The target is an EthD domain-containing protein.

Target sequence: MSVSYFIRYEGEPEDAERFFSHYRTQHAAIMRQYPGIRACKLHHPVPWNDPVNVNKDRVLVLAELVFDDIDALNGALNAEIRMMSREDFLNFPKIIDGKISHLAVETETVF

Starting minibinder sequence: LKSGDFKMKLSVSEDKEGYKILTIEVKAKNQEVKIEVQRELFYIMKKGNIKGKVLGSEETYNSFTTILRLTEEDYEKLIKLIKEKLLAN

The predicted pose of the binder on its target:
Amino acid sequence: MSVSYFIRYEGEPEDAERFFSHYRTQHAAIMRQYPGIRACKLHHPVPWNDPVNVNKDRVLVLAELVFDDIDALNGALNAEIRMMSREDFLNFPKIIDGKISHLAVETETVF
Amino acid sequence: LKSGDFKMKLSVSEDKEGYKILTIEVKAKNQEVKIEVQRELFYIMKKGNIKGKVLGSEETYNSFTTILRLTEEDYEKLIKLIKEKLLAN
Repeated sequence: MSVSYFIRYEGEPEDAERFFSHYRTQHAAIMRQYPGIRACKLHHPVPWNDPVNVNKDRVLVLAELVFDDIDALNGALNAEIRMMSREDFLNFPKIIDGKISHLAVETETVF
Repeated sequence: LKSGDFKMKLSVSEDKEGYKILTIEVKAKNQEVKIEVQRELFYIMKKGNIKGKVLGSEETYNSFTTILRLTEEDYEKLIKLIKEKLLAN
């Protein structure tokens, strides 16, 4: 079963165009060097209407790093290149009220 | 990196299997200090051969929280190294 590492970004970047441009280019180039990484996906929120009035989560972007299994994910997180991606955060524009959280999941396709 | 540039709170509990659940909370004066503390923790765990599992993490511009599941041996080693390398100054 594949494993995904989700990075949930909240807040308002001072320069959203620079934030995403940097992410897609320089930050992605670092993450492409993660051992065992298969994909990096950015999930951009879209407006929607649900007649049930479900609670809408406020997310700037949801990033997903895809791996073959938990051992591959843990290998990448413990690699030296992982700290280079952390240091690259110094090159992003500031995020007002910014918050980042992480979650590792196994993906099950129900149907 | 100086101890006056950040504050660290260490909290510990134990799970039903006897593992230590360590919560590390850091508030730094700026983003650069936050990242330096993260770097030092990374190398402390590598140099100490500490095999902790990350149960969760959260961060802001100048703060982070990391939750680790550790054996008692690794917990005691990690706390000692943190005190020596990060809190001694």

All structures and binding effects here are computed estimates that would need confirming by experiment.

With the binder edit Y61->R, predicted binding to the target is enhanced. This loop residue rests against target K94 both before and after, so its own contacts don't explain the gain. Elsewhere, binder Q31 adds a hydrogen bond to the backbone of target F89, and packing increases against target R86 and H102. This variant becomes the parent, the design on which further edits are made.

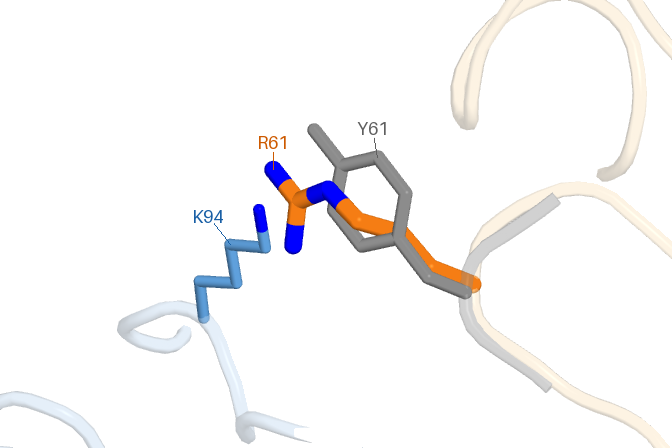
Y61->R beside target K94, with the old side chain gray, the new one orange and the target blue. Each close-up shows one of several predicted models, with close polar atoms joined by dashes; the text follows the consensus of the predictions, so the two can differ.

Next to the parent, the Y43->S/E59->P variant is predicted to bind far worse and cannot be placed reliably. In the parent, Y43 on the first helix hydrogen-bonds to target E80, while E59 on the third strand makes a salt bridge with target R86 and a backbone hydrogen bond with target I100. Proline lacks both the charge and a backbone NH, a plausible cause, though the edits aren't separated.

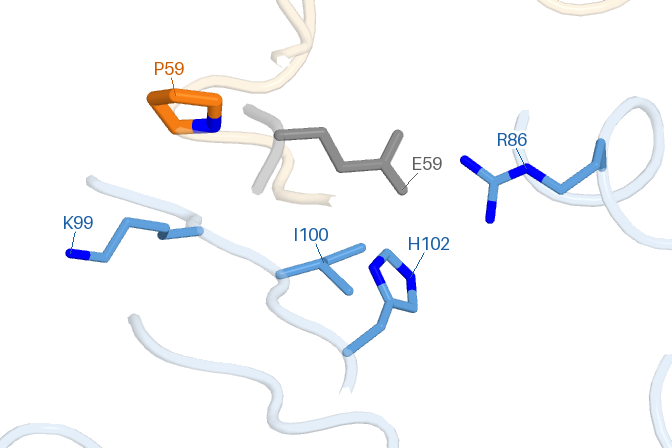
E59->P laid onto the parent's pose, with target R86, K99, I100 and H102.

Modelling places I35->L/Q38->E above the parent, and both helix edits are kept. Binder I35 touches target R86, E87 and L90, whereas leucine keeps only L90. At binder position 38, a hydrogen bond to target R86 becomes a salt bridge with added packing. Pairing that arginine with a carboxylate may outweigh the lost contacts, although either edit could be responsible.

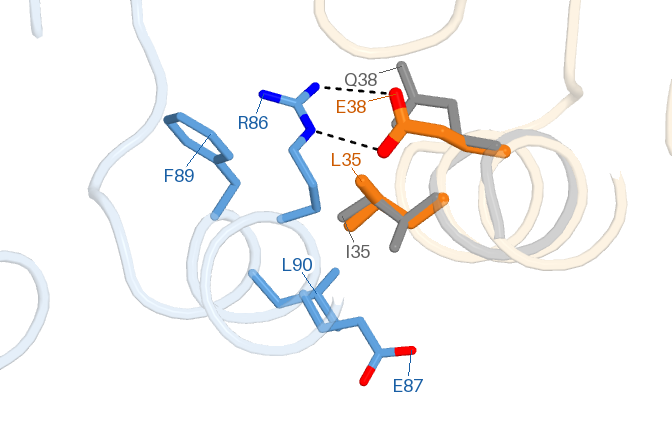
I35->L/Q38->E with target R86, E87, F89 and L90.

For K34->S/K46->Q/S57->A, the prediction is a large regression, with no dependable bound arrangement. In the parent's helix, K34 sits near the like charge of target R86, and K46 engages the backbone of target N78 and the carboxylate of target E80. On the strand, binder S57 hydrogen-bonds to target H102. Any of these changes could matter.

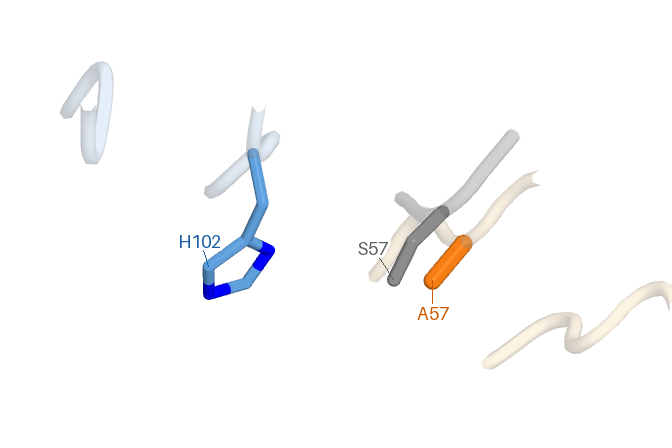
S57->A beside target H102.

I'd call E59->D/R61->Y a heavy loss for predicted binding. The aspartate keeps its links to target R86 and I100 but, being a carbon shorter, no longer reaches target H102. The tyrosine still lies against target K94, yet it undoes an earlier gain. Both edits may therefore contribute, and the parent stands.

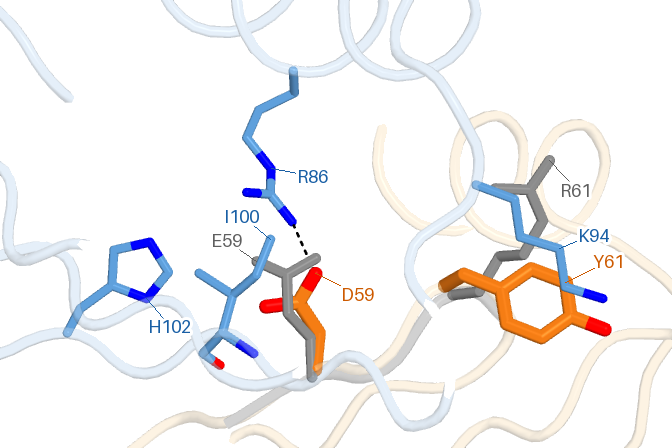
E59->D/R61->Y with target R86, K94, I100 and H102.

With S57->A alone, modelled binding is diminished. The serine holds target H102 through backbone and side-chain hydrogen bonds as well as packing, while the alanine makes no lasting contact. Binder Y43 and K46 also lose their polar links to target E80. In this parent, the hydroxyl seems to help seat the strand.

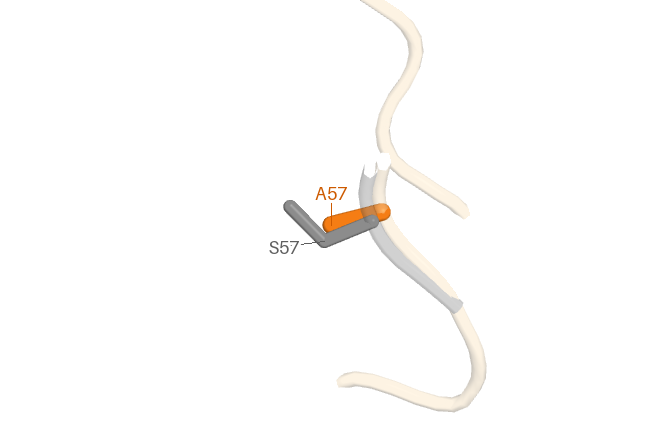
S57->A, with the parent laid onto the variant's pose.

Compared with the parent, the F42->L variant is expected to bind far worse, and its position on the target is uncertain. Binder F42 extends from the helix to lie against target N78 and M83. Leucine is also hydrophobic, but it probably cannot cover this patch as the broad, flat ring does.

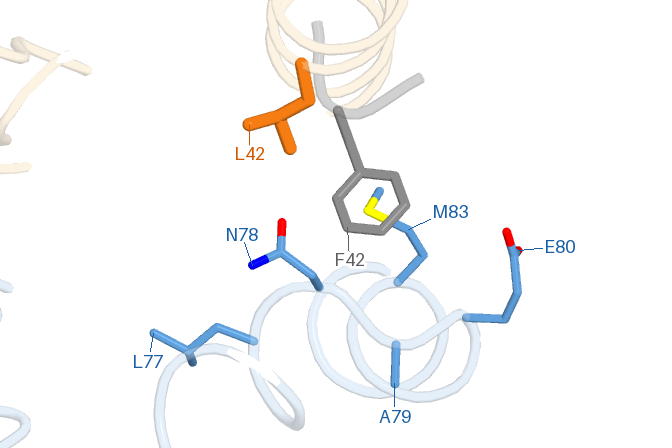
F42->L among target L77, N78, A79, E80 and M83.

The calculation puts E36->G/K46->Q about level with the parent, so it is not adopted. Binder position 36 has no stable contact either way. At binder position 46, glutamine keeps the hydrogen bond to the backbone of target N78 and trades the salt bridge with target E80 for a bond to the N78 side chain, perhaps an even exchange.

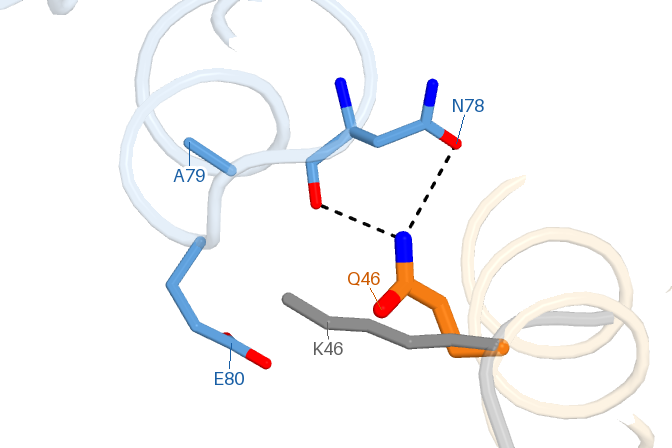
K46->Q with target N78, A79 and E80.

E32->K/S57->A comes out as a predicted regression from the parent. Binder helix position 32 leans on target L90 whichever charge it carries. Binder A57 again lets go of target H102, and binder E59 loses its hydrogen bond to that histidine. Since S57->A is unfavorable alone in this parent, it may be enough to explain the result.

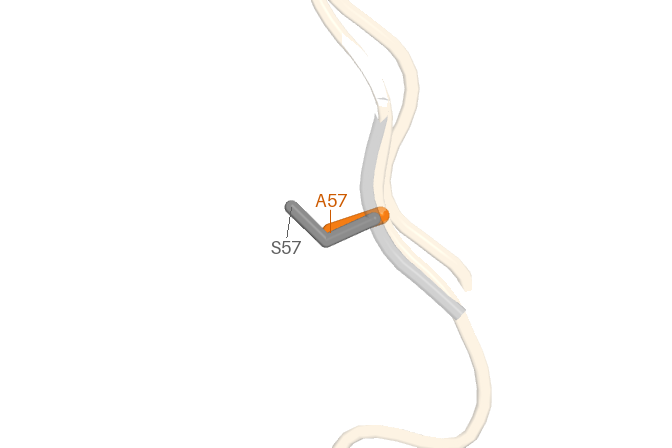
S57->A, with the parent superimposed on this variant's pose.

I'd call Y43->N/K53->N a predicted winner, and it becomes the parent. Binder N43 gives up the tyrosine's hydrogen bond and packing with target E80, while strand position 53 has no settled contact before or after. Binder R39 now forms a salt bridge with target E80 in place of binder K46, and binder F42 gains target A79. Removing the bulky tyrosine may let the helix settle differently, though neither edit is tested alone.

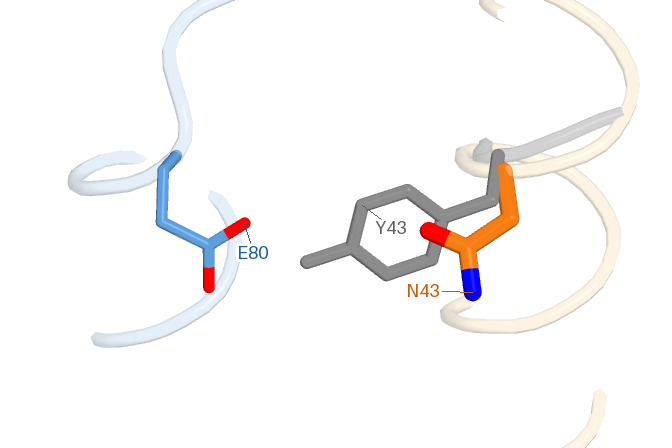
Y43->N beside target E80.

In the presence of L35->F/R61->P, predicted binding is weaker. The phenylalanine reaches beyond target L90 to R86 and F89, and the proline touches target G98 instead of K94. However, binder Q31 loses its hydrogen bond to target F89, and binder S57 its backbone bonds to target H102. The extra packing seems not to repay these losses.

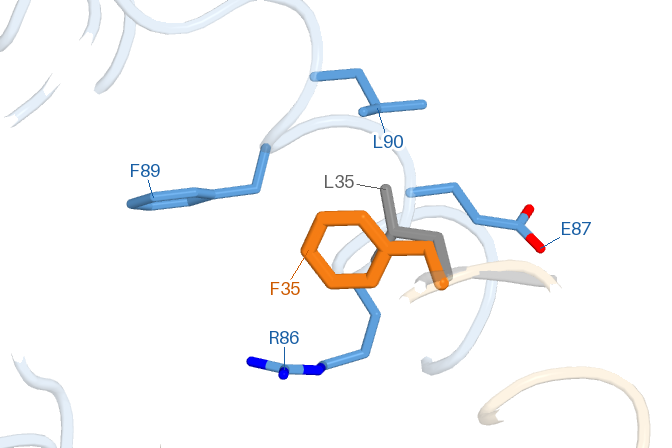
L35->F with target R86, E87, F89 and L90.

Next to the parent, L35->M/E58->A/E59->S binds worse in the model. Methionine adds contact with target R86 and E87, and alanine sits against target S101. Serine preserves the backbone bond to target I100, but it loses target H102 and offers target R86 only a hydrogen bond. As with aspartate, the shorter reach at binder position 59 may be costly.

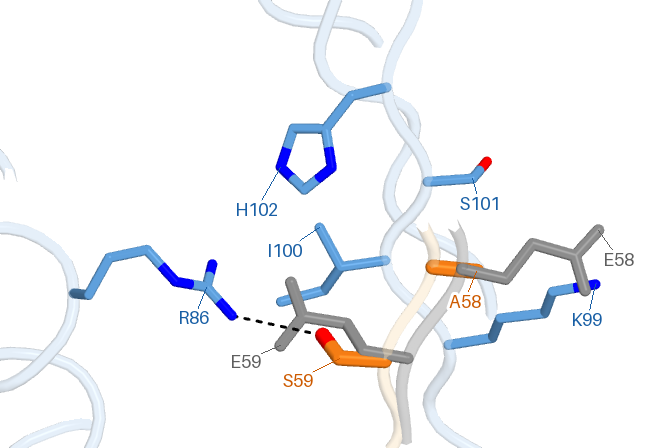
E58->A/E59->S with target R86, K99, I100, S101 and H102.

Prediction places F42->I far below the parent. Isoleucine still meets target M83 but loses target N78 and A79, and binder R39 loses its salt bridge with target E80. Taken with the leucine result, this suggests that the site needs the ring's size and shape as well as its hydrophobicity.

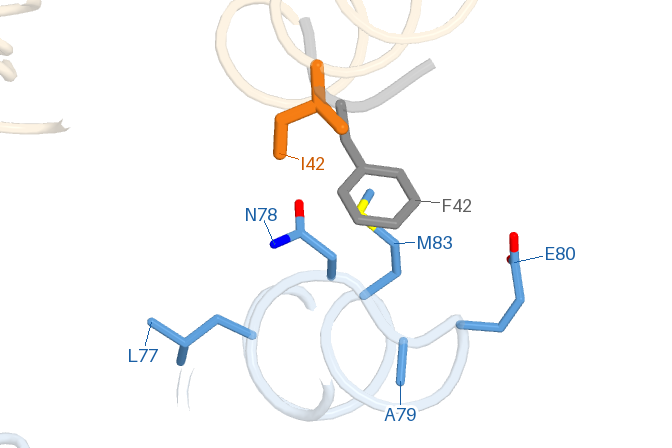
F42->I among target L77, N78, A79, E80 and M83.

For K34->A, the computed outcome is a step back. Removing a positive charge near target R86 might look helpful, but the alanine contacts nothing steadily, and binder S57 loses its backbone bonds and packing with target H102. The lysine may support the binding geometry indirectly; its own contacts don't show how.

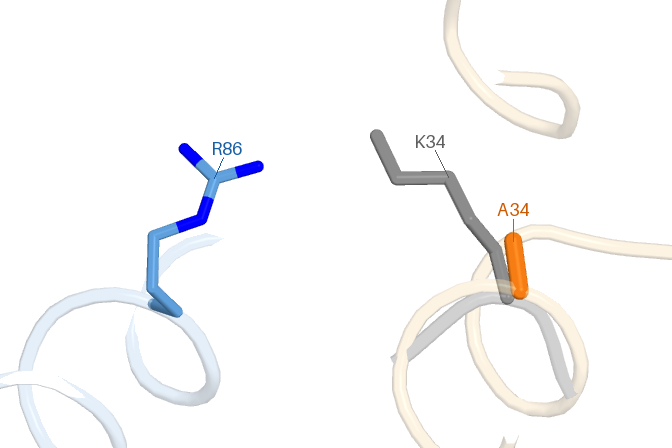
K34->A beside target R86.

I'd rate K34->I/L35->F a loser by a wide margin in predicted binding. The isoleucine finds no lasting partner, while the phenylalanine again spreads across target R86, F89 and L90. Binder Q31 loses its bond to target F89, and binder S57 its backbone bonds to target H102. Both F35 variants share these losses, hinting that the ring displaces the binder.

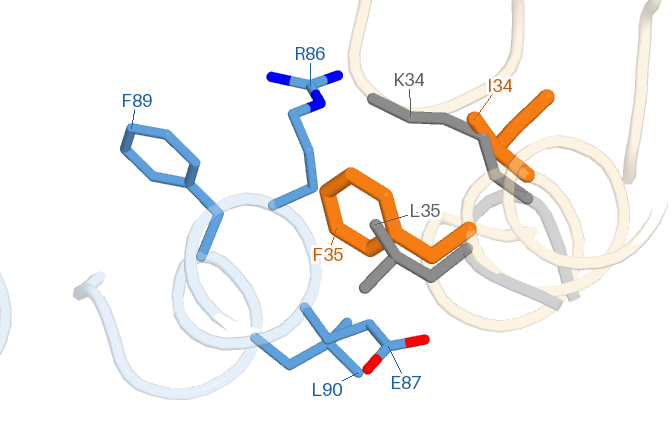
K34->I/L35->F with target R86, E87, F89 and L90.

With K34->A/E38->I, expected binding is greatly diminished. Binder I38 lies against target M83 and R86 but cannot make the glutamate's salt bridge, and the strand again loosens at target H102. The drop exceeds that of K34->A alone, suggesting that nonpolar contact is a poor substitute for the charge pair.

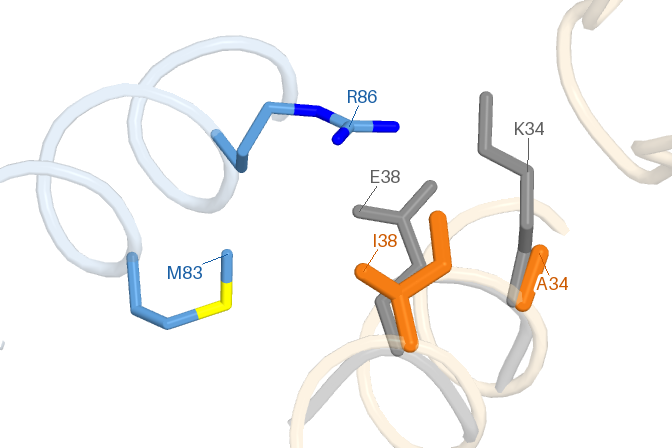
K34->A/E38->I with target M83 and R86.

Against the parent, the K46->Q/G52->A/S57->A variant is predicted to bind better, and its edits are kept. Binder Q46 hydrogen-bonds to the side chain of target N78 as well as its backbone, while loop position 52 remains without a steady contact. Binder A57 loses the hydroxyl yet this time retains backbone pairing and packing with target H102, and binder E58 gains a salt bridge with target K99. No single edit can take the credit, but the cost of S57->A appears to depend on its surroundings.

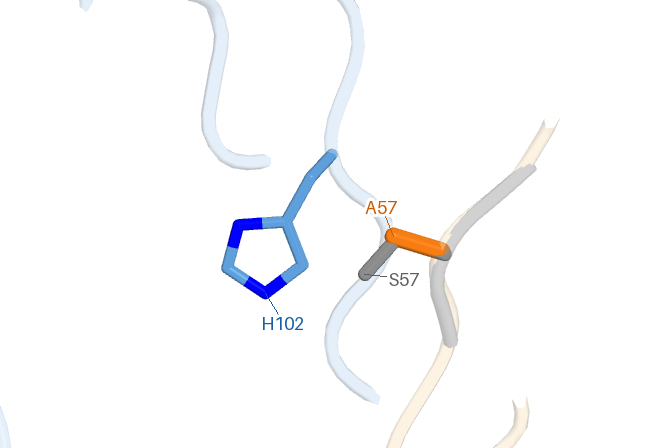
S57->A next to target H102.

This variant is the best overall, with a confidently modelled interface and far better predicted binding than the starting design. It carries I35->L/Q38->E/Y43->N/K46->Q/G52->A/K53->N/S57->A/Y61->R.

Final sequence: LKSGDFKMKLSVSEDKEGYKILTIEVKAKNQEVKLEVERELFNIMQKGNIKANVLGAEETRNSFTTILRLTEEDYEKLIKLIKEKLLAN

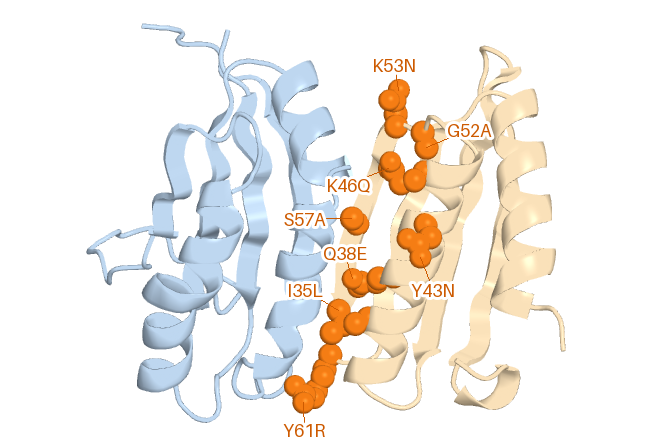
The final complex, with the target pale blue, the binder pale orange and the side chains that differ from the start as orange spheres.

The predictions favor a binder that lays a helix along target N78 to L90 and pairs a strand with target I100 and H102. On the binder's helix, they favor an aromatic F42 over target N78, A79 and M83, a moderately sized L35 against target L90, and an acidic E38 facing target R86. Around these, binder R39 pairs with target E80 and E87, while binder Q31 and Q46 hydrogen-bond to target F89 and N78 respectively. On the binder's strand, a long, acidic E59 reaches both target R86 and H102, and E58 meets target K99. Arginine is preferred to tyrosine at binder position 61, and position 43 needs no ring.

The predictions argue against swapping binder F42 for a branched aliphatic residue or removing binder K34. Less directly, since these edits come in combinations, they also disfavor shortening E59, making position 38 nonpolar or placing a ring at 35. Added packing tends not to pay when the backbone pairing with target H102 is lost.